Researcher: How does a nanobody grip a surface where hydrophobic side chains sit among charges and amides? The target is a MOSC domain-containing protein from Gammaproteobacteria.

Its sequence: MYVSRLFVHPVKSLGGVSVESYIVDRFGPQWDRRWMVVDEQGKFITQRQLAAMALIKAKMVQDNVQLTAASGEALEFSAADFNAGEDVTVQVWRDQCVAKLGPAHVHAWLSRVLGRPCRLVFMHDACKRSVDESYSGPGHTVSFADGFPLLLTQQASLDVLNGYMSINVGMERFRPNLVVDGGLAWEEDQWRKLRIGSMLFDVVKPCSRCAIPTIDPGDASKQPEVFKTLKQYRSQAGEVYFGQNLVARGGGRLFVGDQVEVLE

The starting nanobody: QVQLVESGGGLVQAGGSLRLSCVVSGSTISNKYLGWYRQAPGKQRELVAAIDPGDVTSYVDSVKGRFTISKDNAKKTVYLQMNSLKPEDTADYFCNLMNFADPGANVWGQGTQVTVSS

Folding the sequences together gives this model.
Amino acid sequence: MYVSRLFVHPVKSLGGVSVESYIVDRFGPQWDRRWMVVDEQGKFITQRQLAAMALIKAKMVQDNVQLTAASGEALEFSAADFNAGEDVTVQVWRDQCVAKLGPAHVHAWLSRVLGRPCRLVFMHDACKRSVDESYSGPGHTVSFADGFPLLLTQQASLDVLNGYMSINVGMERFRPNLVVDGGLAWEEDQWRKLRIGSMLFDVVKPCSRCAIPTIDPGDASKQPEVFKTLKQYRSQAGEVYFGQNLVARGGGRLFVGDQVEVLE
Amino acid sequence: QVQLVESGGGLVQAGGSLRLSCVVSGSTISNKYLGWYRQAPGKQRELVAAIDPGDVTSYVDSVKGRFTISKDNAKKTVYLQMNSLKPEDTADYFCNLMNFADPGANVWGQGTQVTVSS
């Protein structure tokens, strides 16, 4: 088994980027969900409110984030552009944390592209947002991601899901940080500890899914067959599952092509 | 209470065949994730073959074309047909009823030993 793809999603709810490698730090993959779009009251904005969010694509250029709107218009920024920003209290799900407000031109770009007043915030390194210790034990942190710093998916499992549907969907629908290939379908449901390249990971919780995978990232159209099929085959105890949440045991670097070894 | 009981293991010469059976009591199997695992001495338990609720089967590369997983829903029995056996297939073989929401709630059989002599 090996890592076939690595993804970073710099801005929560915006497009992800496929990369050849990334550093894993205490928040997860470097820059992953370190930025979040909020309203003027600091509350996060979801794709359900603004379907156009799915159409904004991201790239990493060294340590800079480049966003590209559907029109082709681009914006570039880095974490350093937020260092002098005002501290603001923001809300992500039921959590509140202090974040750095971005420059005015970034807010203007996003508000124009999304058609609504909104702002961009950055989770500074001093921020503490803890992973639920009942799953990971103490000492793990997370960015603006939903609850865990890394999401693993397996290609064989997606291939089986696509075989049940009249359409084929890409792994981007599931917004993983790493994709494993060369395994057996659904094998990841049983994994507890992994070596990936030089790094060790705990598999701490199956990833519960909502209807987000039904949204086509190319045109923002809805394809309800995707979630209906997941609900049919991947439901247990009232939840629907695809992928596995991880925490890293220390920092390091991952590469596409890294070997994956199941230790437990 | 759900229980799994494996049978059909034994000693066989290289190139031979065995059919493992796993009888499931206390549950239906028609809509379940079921697998055969094996564990050689000093090694981790590994998934060998699986069958999902849609009857899609999967196999580890080392057994593809030699092993076949199947089931009989009426008999609540899962099978592993093992052909062209190799000494490397020597292991304890375990049947598993998978819980993908909580691996700690998986149900395992006690295992059946397969020994392949060279």
């Amino acid at each position: 088994m090996y890592v076939s793809r690595l993804f970073v999603h710099p801005v929560k709810s915006l497009g992800g980027v496929s990369v050849e490698s990334y550093i894993v730090d205490r928040f997860g993959p470097q820059w992953d969900r370190r930025w979040m779009v909020v309203d003027e009251q600091g509350k996060f904005i979801t794709q359900r409110q603004l379907a156009a969010m799915a159409l904004i694509k991201a790239k990493m250029v060294q340590d800079n984030v480049q966003l590209t709107a559907a029109s082709g218009e681009a914006l570039e920024f880095s974490a350093a552009d937020f260092n002098a920003g005002e501290d603001v209290t923001v809300q992500v799900w039921r959590d509140q944390c202090v974040a750095k407000l971005g420059p005015a031109h970034v807010h203007a770009w996003l508000s124009r592209v999304l058609g609504r007043p909104c702002r961009l915030v950055f989770m500074h390194d001093a921020c503490k947002r803890s992973v639920d210790e009942s799953y990971s034990g103490p000492g793990h942190t997370v960015s603006f991601a939903d609850g865990f710093p890394l999401l693993l998916t397996q290609q064989a499992s997606l291939d089986v899901l696509n075989g049940y549907m009249s359409i084929n969907v890409g792994m981007e629908r599931f917004r993983p940080n790493l994709v494993v290939d060369g395994g057996l379908a659904w094998e990841e449901d049983q994994w507890r500890k992994l070596r990936i390249g030089s790094m060790l990971f705990d598999v701490v919780k199956p990833c519960s899914r909502c209807a987000i995978p039904t949204i086509d990232p190319g045109d923002a159209s809805k394809q309800p067959e995707v979630f209906k099929t997941l609900k049919q085959y991947r439901s247990q105890a009232g939840e629907v599952y695809f992928g596995q949440n991880l925490v890293a045991r220390g920092g390091g670097r991952l590469f596409v092509g890294d070997q994956v070894e199941v230790l437990e | 209470q759900v229980q799994l009981v494996e049978s059909g293991g034994g000693l066989v010469q290289a190139g031979g065949s065995l059919r493992l059976s796993c009888v499931v009591s206390g549950s239906t199997i028609s809509n379940k994730y079921l697998g055969w695992y094996r564990q050689a001495p000093g090694k981790q338990r590994e998934l060998v073959a699986a069958i999902d609720p849609g009857d899609v089967t999967s196999y580890v590369d080392s057994v593809k074309g030699r092993f076949t997983i199947s089931k009989d829903n009426a008999k609540k029995t899962v099978y592993l047909q093992m052909n062209s056996l190799k000494p490397e297939d020597t292991a304890d073989y375990f049947c598993n009823l998978m819980n993908f929401a909580d691996p700690g709630a998986n149900v395992w059989g006690q295992g059946t030993q397969v020994t392949v002599s060279s």

Modeller: The structures are modelled, so read every effect on binding as a prediction, not a measurement. Numbering is sequential along each chain. At the start, the binder's CDR1 loop rests on target W186, CDR2 covers target V160, Y164 and L184, and CDR3 reaches a more polar area around target Q190 and Q236. Each round is compared with the incumbent, the best design so far.

Researcher: Say we put G54M and S58A into the binder. Gain, loss, or no real change?

Modeller: A large predicted loss. In CDR2, the G54 backbone hydrogen-bonds to target Y164, and S58 lies against target L184. The variant has no reliable placement, so contacts cannot tell us which mutation is responsible.

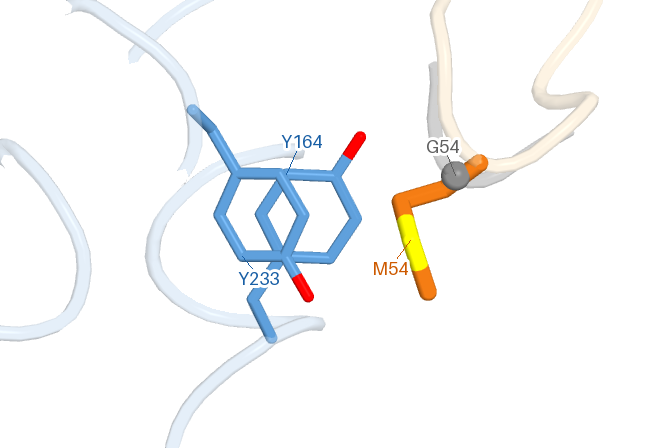
G54M near target Y164 and Y233, with the old residue gray, the new one orange and target residues blue. In every panel, a dashed line is a polar contact in that particular model; a bond that most other predictions lack is treated as absent in the text.

Researcher: Should I prioritize Y33D with F100Q?

Modeller: No, predicted binding falls sharply. Y33 in CDR1 rests on target W186, while F100 in CDR3 lies among target D189, R234, Q236 and Y241. Swapping both rings for smaller polar groups probably removes needed packing, and no convincing complex emerges.

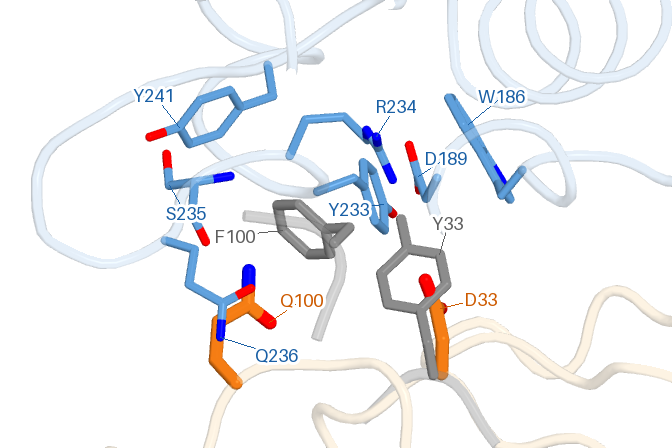
Y33D and F100Q overlaid on the incumbent's pose, near target W186, R234 and Y241.

Researcher: Do G104I and N106K, both in CDR3, sacrifice binding strength?

Modeller: Yes, predicted strength drops greatly. G104 grazes target R192, whereas I104 finds no lasting partner. Like N106, K106 hydrogen-bonds to target Q190, and it adds packing and a bond to that residue's backbone. These contacts do not explain the loss.

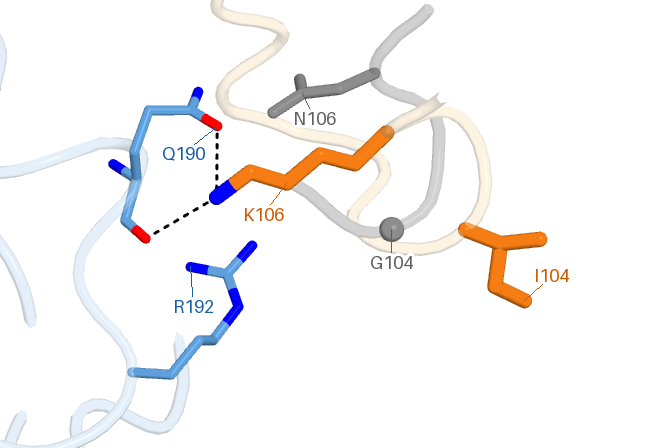
G104I and N106K with target Q190 and R192.

Researcher: Does binding get worse or better with G54D and F100S?

Modeller: Far worse, the prediction says. The variant cannot be placed with confidence. Serine would leave much of the phenylalanine's space empty, and aspartate might disturb the backbone facing target Y164. Either could be the cause.

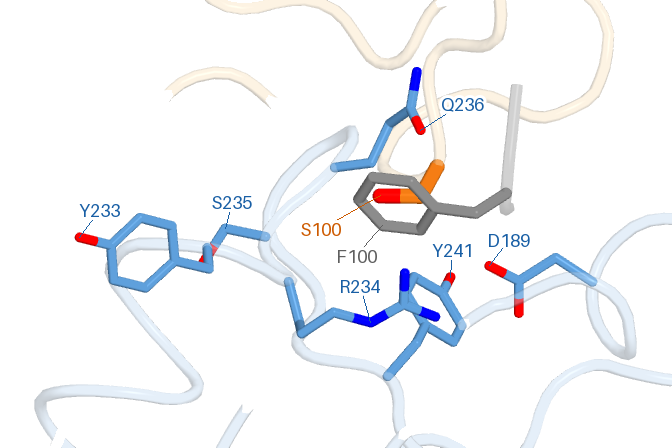
F100S overlaid on the incumbent's pose, near target R234, Q236 and Y241.

Researcher: True or false: Y33G with S58W would cost some binding.

Modeller: True, and the expected cost is large. Glycine removes the ring that meets target W186, while tryptophan may crowd target L184. With no trustworthy pose, both explanations remain inferences.

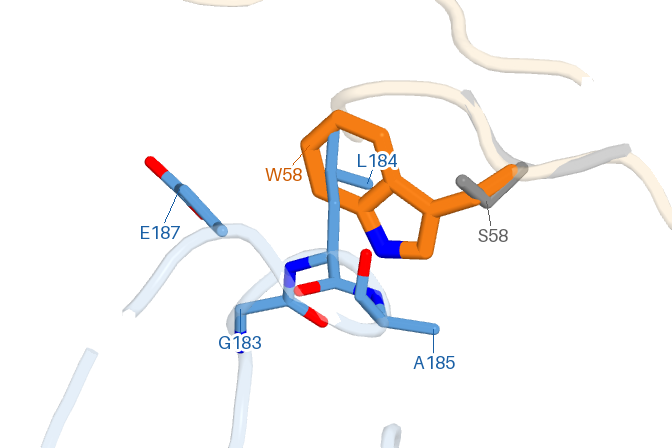
S58W overlaid on the incumbent's pose, near target L184, A185 and E187.

Researcher: Suppose we introduce N99Q and F100N. Gain, loss, or no change?

Modeller: A heavy predicted loss. In the incumbent's CDR3, both N99 and the F100 backbone hydrogen-bond to target Q236. A longer amide at 99 might misalign that arrangement, and asparagine at 100 offers little hydrophobic surface, but the variant's position is too uncertain to tell.

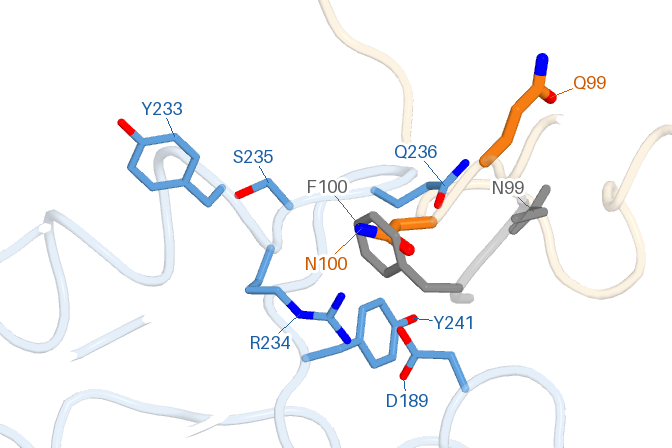
N99Q and F100N overlaid on the incumbent's pose, near target R234, Q236 and Y241.

Researcher: Is P53G with P103F worth prioritizing?

Modeller: No, modelled binding falls. Position 53 in CDR2 only brushes target Y233, before and after. In CDR3, P103 skims target D189 and R192, while F103 presses against target R192, V203 and P206. Losing the prolines may loosen the loops by more than that packing repays.

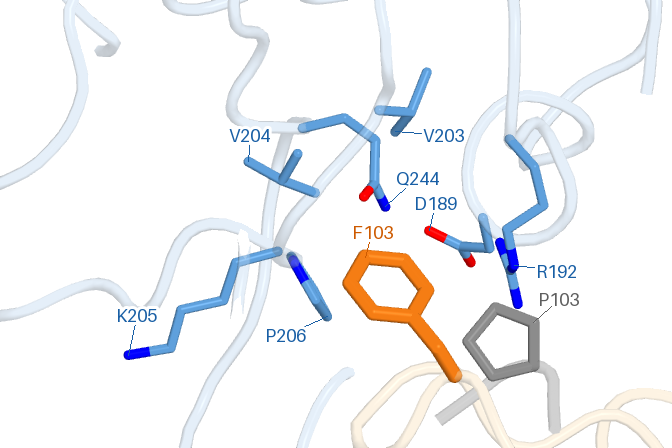
P103F with target R192, V203 and P206.

Researcher: Do S58T and A101V sacrifice strength?

Modeller: No, predicted strength improves, and this becomes the incumbent. V101 in CDR3 keeps alanine's contacts with target Q236 and Y241 and also reaches target P206, plausibly filling hydrophobic space. T58 gives up packing on target L184 and just grazes target A185. Binder N99 gains a backbone hydrogen bond to target Q190, while F100 loses its own to target Q236. Neither mutation can take sole credit.

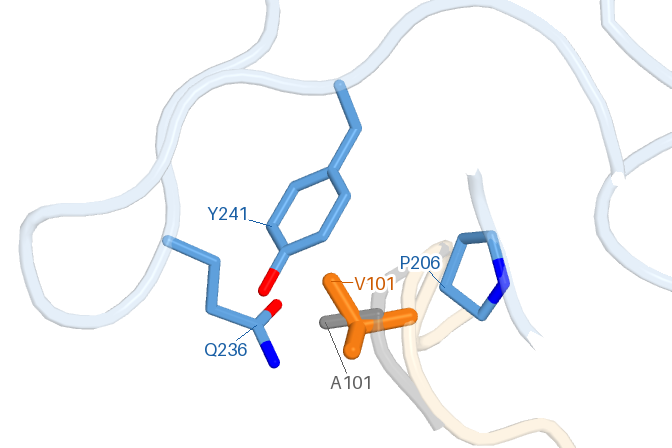
A101V with target P206, Q236 and Y241.

Researcher: Is binding worse or better with Y33T and F100Y?

Modeller: Much worse, by prediction. The incumbent's Y33 sits on target W186 and hydrogen-bonds to the backbone of target A185, a reach threonine probably lacks. Y100 keeps a ring but adds a hydroxyl to accommodate. No dependable pose shows which matters more.

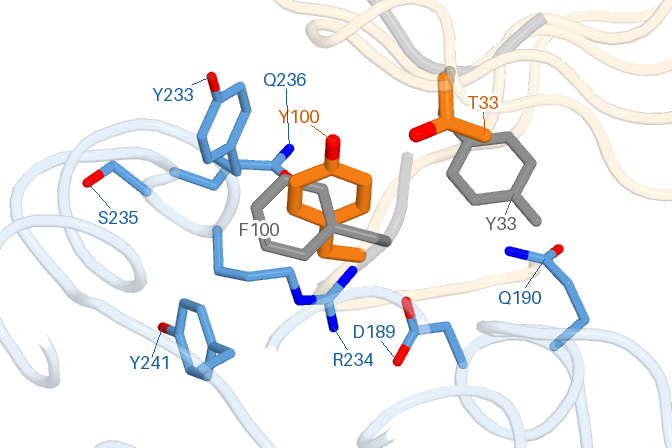
Y33T and F100Y with target Y233, R234, Q236 and Y241.

Researcher: True or false: F100I with G104R costs binding.

Modeller: False; it gains predicted binding and becomes the incumbent. I100 keeps target R234 and Q236 but gives up the ring's contacts with target D189, S235 and Y241. R104 puts a positive charge near target R192, which glycine only grazes, and that would normally repel. Meanwhile, binder Y33 gains a hydrogen bond to the backbone of target Y233, and T58 settles onto target L184. Better overall seating may account for the gain.

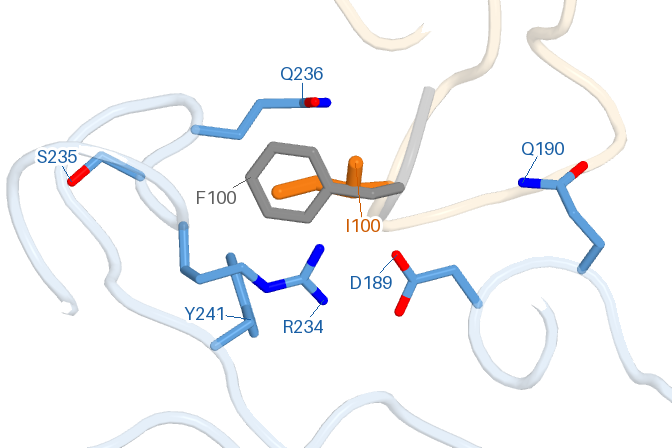
F100I with target D189, R234, Q236 and Y241.

Researcher: Say we add V56A and T58S in CDR2. Gain, loss, or neither?

Modeller: A computed gain, and both carry forward. A56 retains valine's contact with target V160 but not with target Y164. The restored S58 stays on target L184 and hydrogen-bonds to the backbone of target A185. Binder D52 now packs against target Y164, although G54 loses its bond there. Smaller side chains may let this loop fit more snugly.

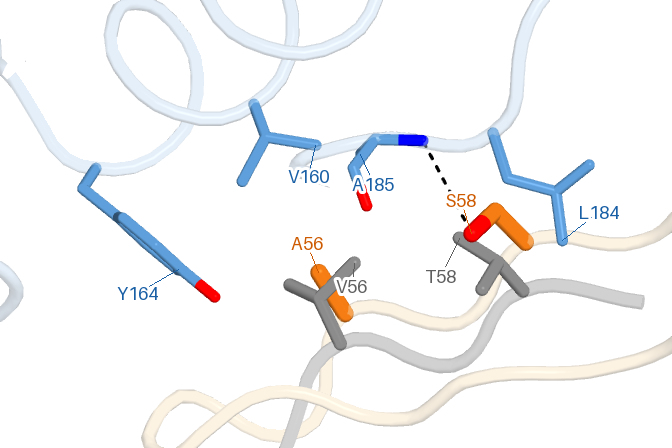
V56A and T58S with target V160, Y164, L184 and A185.

Researcher: Should A56V with P103L be a priority?

Modeller: No, expected binding falls. L103 meets target Q190 and R192, just as the proline does. V56 regains target Y164, but D52 loses its packing there and S58 loses its bond to target A185. That fits a preference for alanine at 56, though removing the proline may also matter.

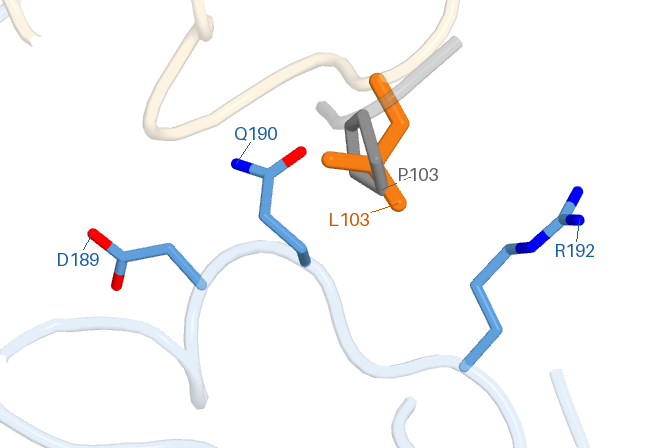
P103L with target D189, Q190 and R192.

Researcher: Does D52E with R104K give up strength?

Modeller: Yes, a great deal in the prediction. Like aspartate, E52 in CDR2 packs against and hydrogen-bonds to target Y164 and W186, while K104 loses arginine's faint contact with target R192. Elsewhere, binder L47 leaves target E187, A56 leaves target V160, and S58 loses its bond to target A185. Glutamate's extra methylene may push the loop outward.

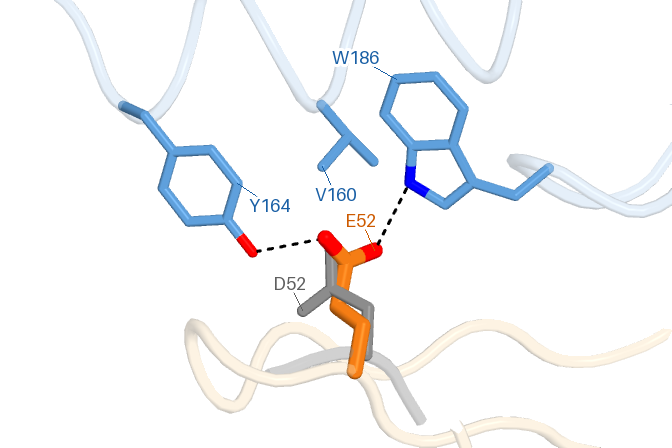
D52E with target V160, Y164 and W186.

Researcher: Worse or better with G54M and N106S?

Modeller: Far worse, as modelled. S106 preserves the hydrogen bond to target Q190. M54 leans on target Y164 and Y233, which glycine hardly reaches, but binder D52 loses its hold on target W186 and its packing on target Y164. Methionine may be displacing a more valuable interaction.

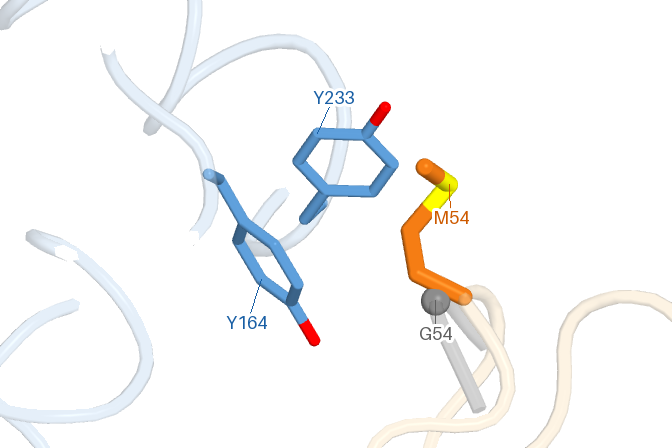
G54M with target Y164 and Y233.

Researcher: True or false: A50S with D55E costs binding.

Modeller: False; predicted binding is about the same, and the incumbent stays. Both CDR2 positions are marginal before and after. Position 50 brushes target L184, with serine also skimming target A185, and either acid at 55 scarcely reaches target Y164.

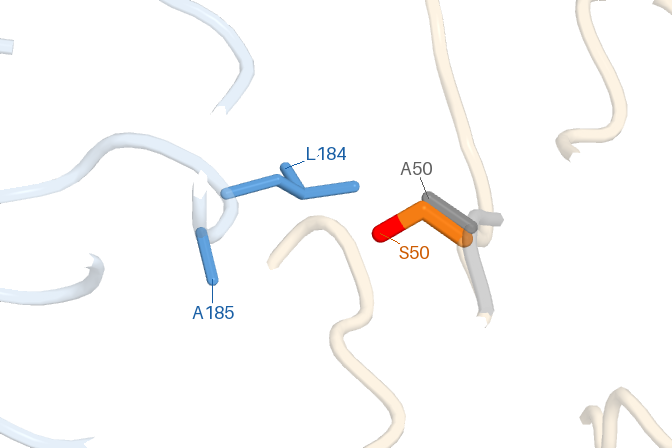
A50S with target L184 and A185.

Researcher: Which design is best overall?

Modeller: The one carrying V56A, F100I, A101V and G104R, with serine back at 58. Its modelled interface is confident, and it is predicted to bind far better than the start.

Its sequence: QVQLVESGGGLVQAGGSLRLSCVVSGSTISNKYLGWYRQAPGKQRELVAAIDPGDATSYVDSVKGRFTISKDNAKKTVYLQMNSLKPEDTADYFCNLMNIVDPRANVWGQGTQVTVSS

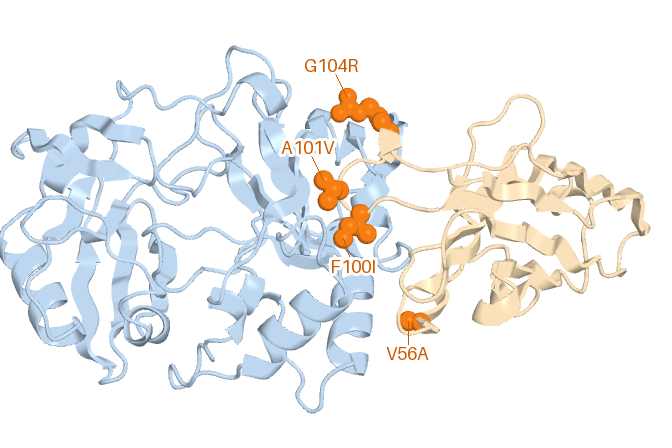
The final complex, with the target pale blue, the binder pale orange and side chains that differ from the start as orange spheres.

Researcher: What does this target want from a binder?

Modeller: The mutations come in pairs, so individual preferences are inferred. The predictions favor tyrosine at binder position 33 against target W186, and a short acid at 52 bonding to target Y164 and W186. They favor a compact CDR2, with glycine at 54, alanine at 56 on target V160, and serine at 58 bonding to target A185. Framework L47 covers target L184 and E187.

In CDR3, they favor branched hydrophobic residues: isoleucine at 100 against target R234 and Q236, and valine at 101 reaching target P206 and Y241. Asparagines at 99 and 106 supply hydrogen bonds to target Q236 and Q190, beside proline at 103. The contacts show no clear benefit from R104 itself.

They disfavor variants that remove the ring at 33, put polar groups at 100, enlarge 52 or 54, or replace P103. An added contact seems worth little if it unseats those around it.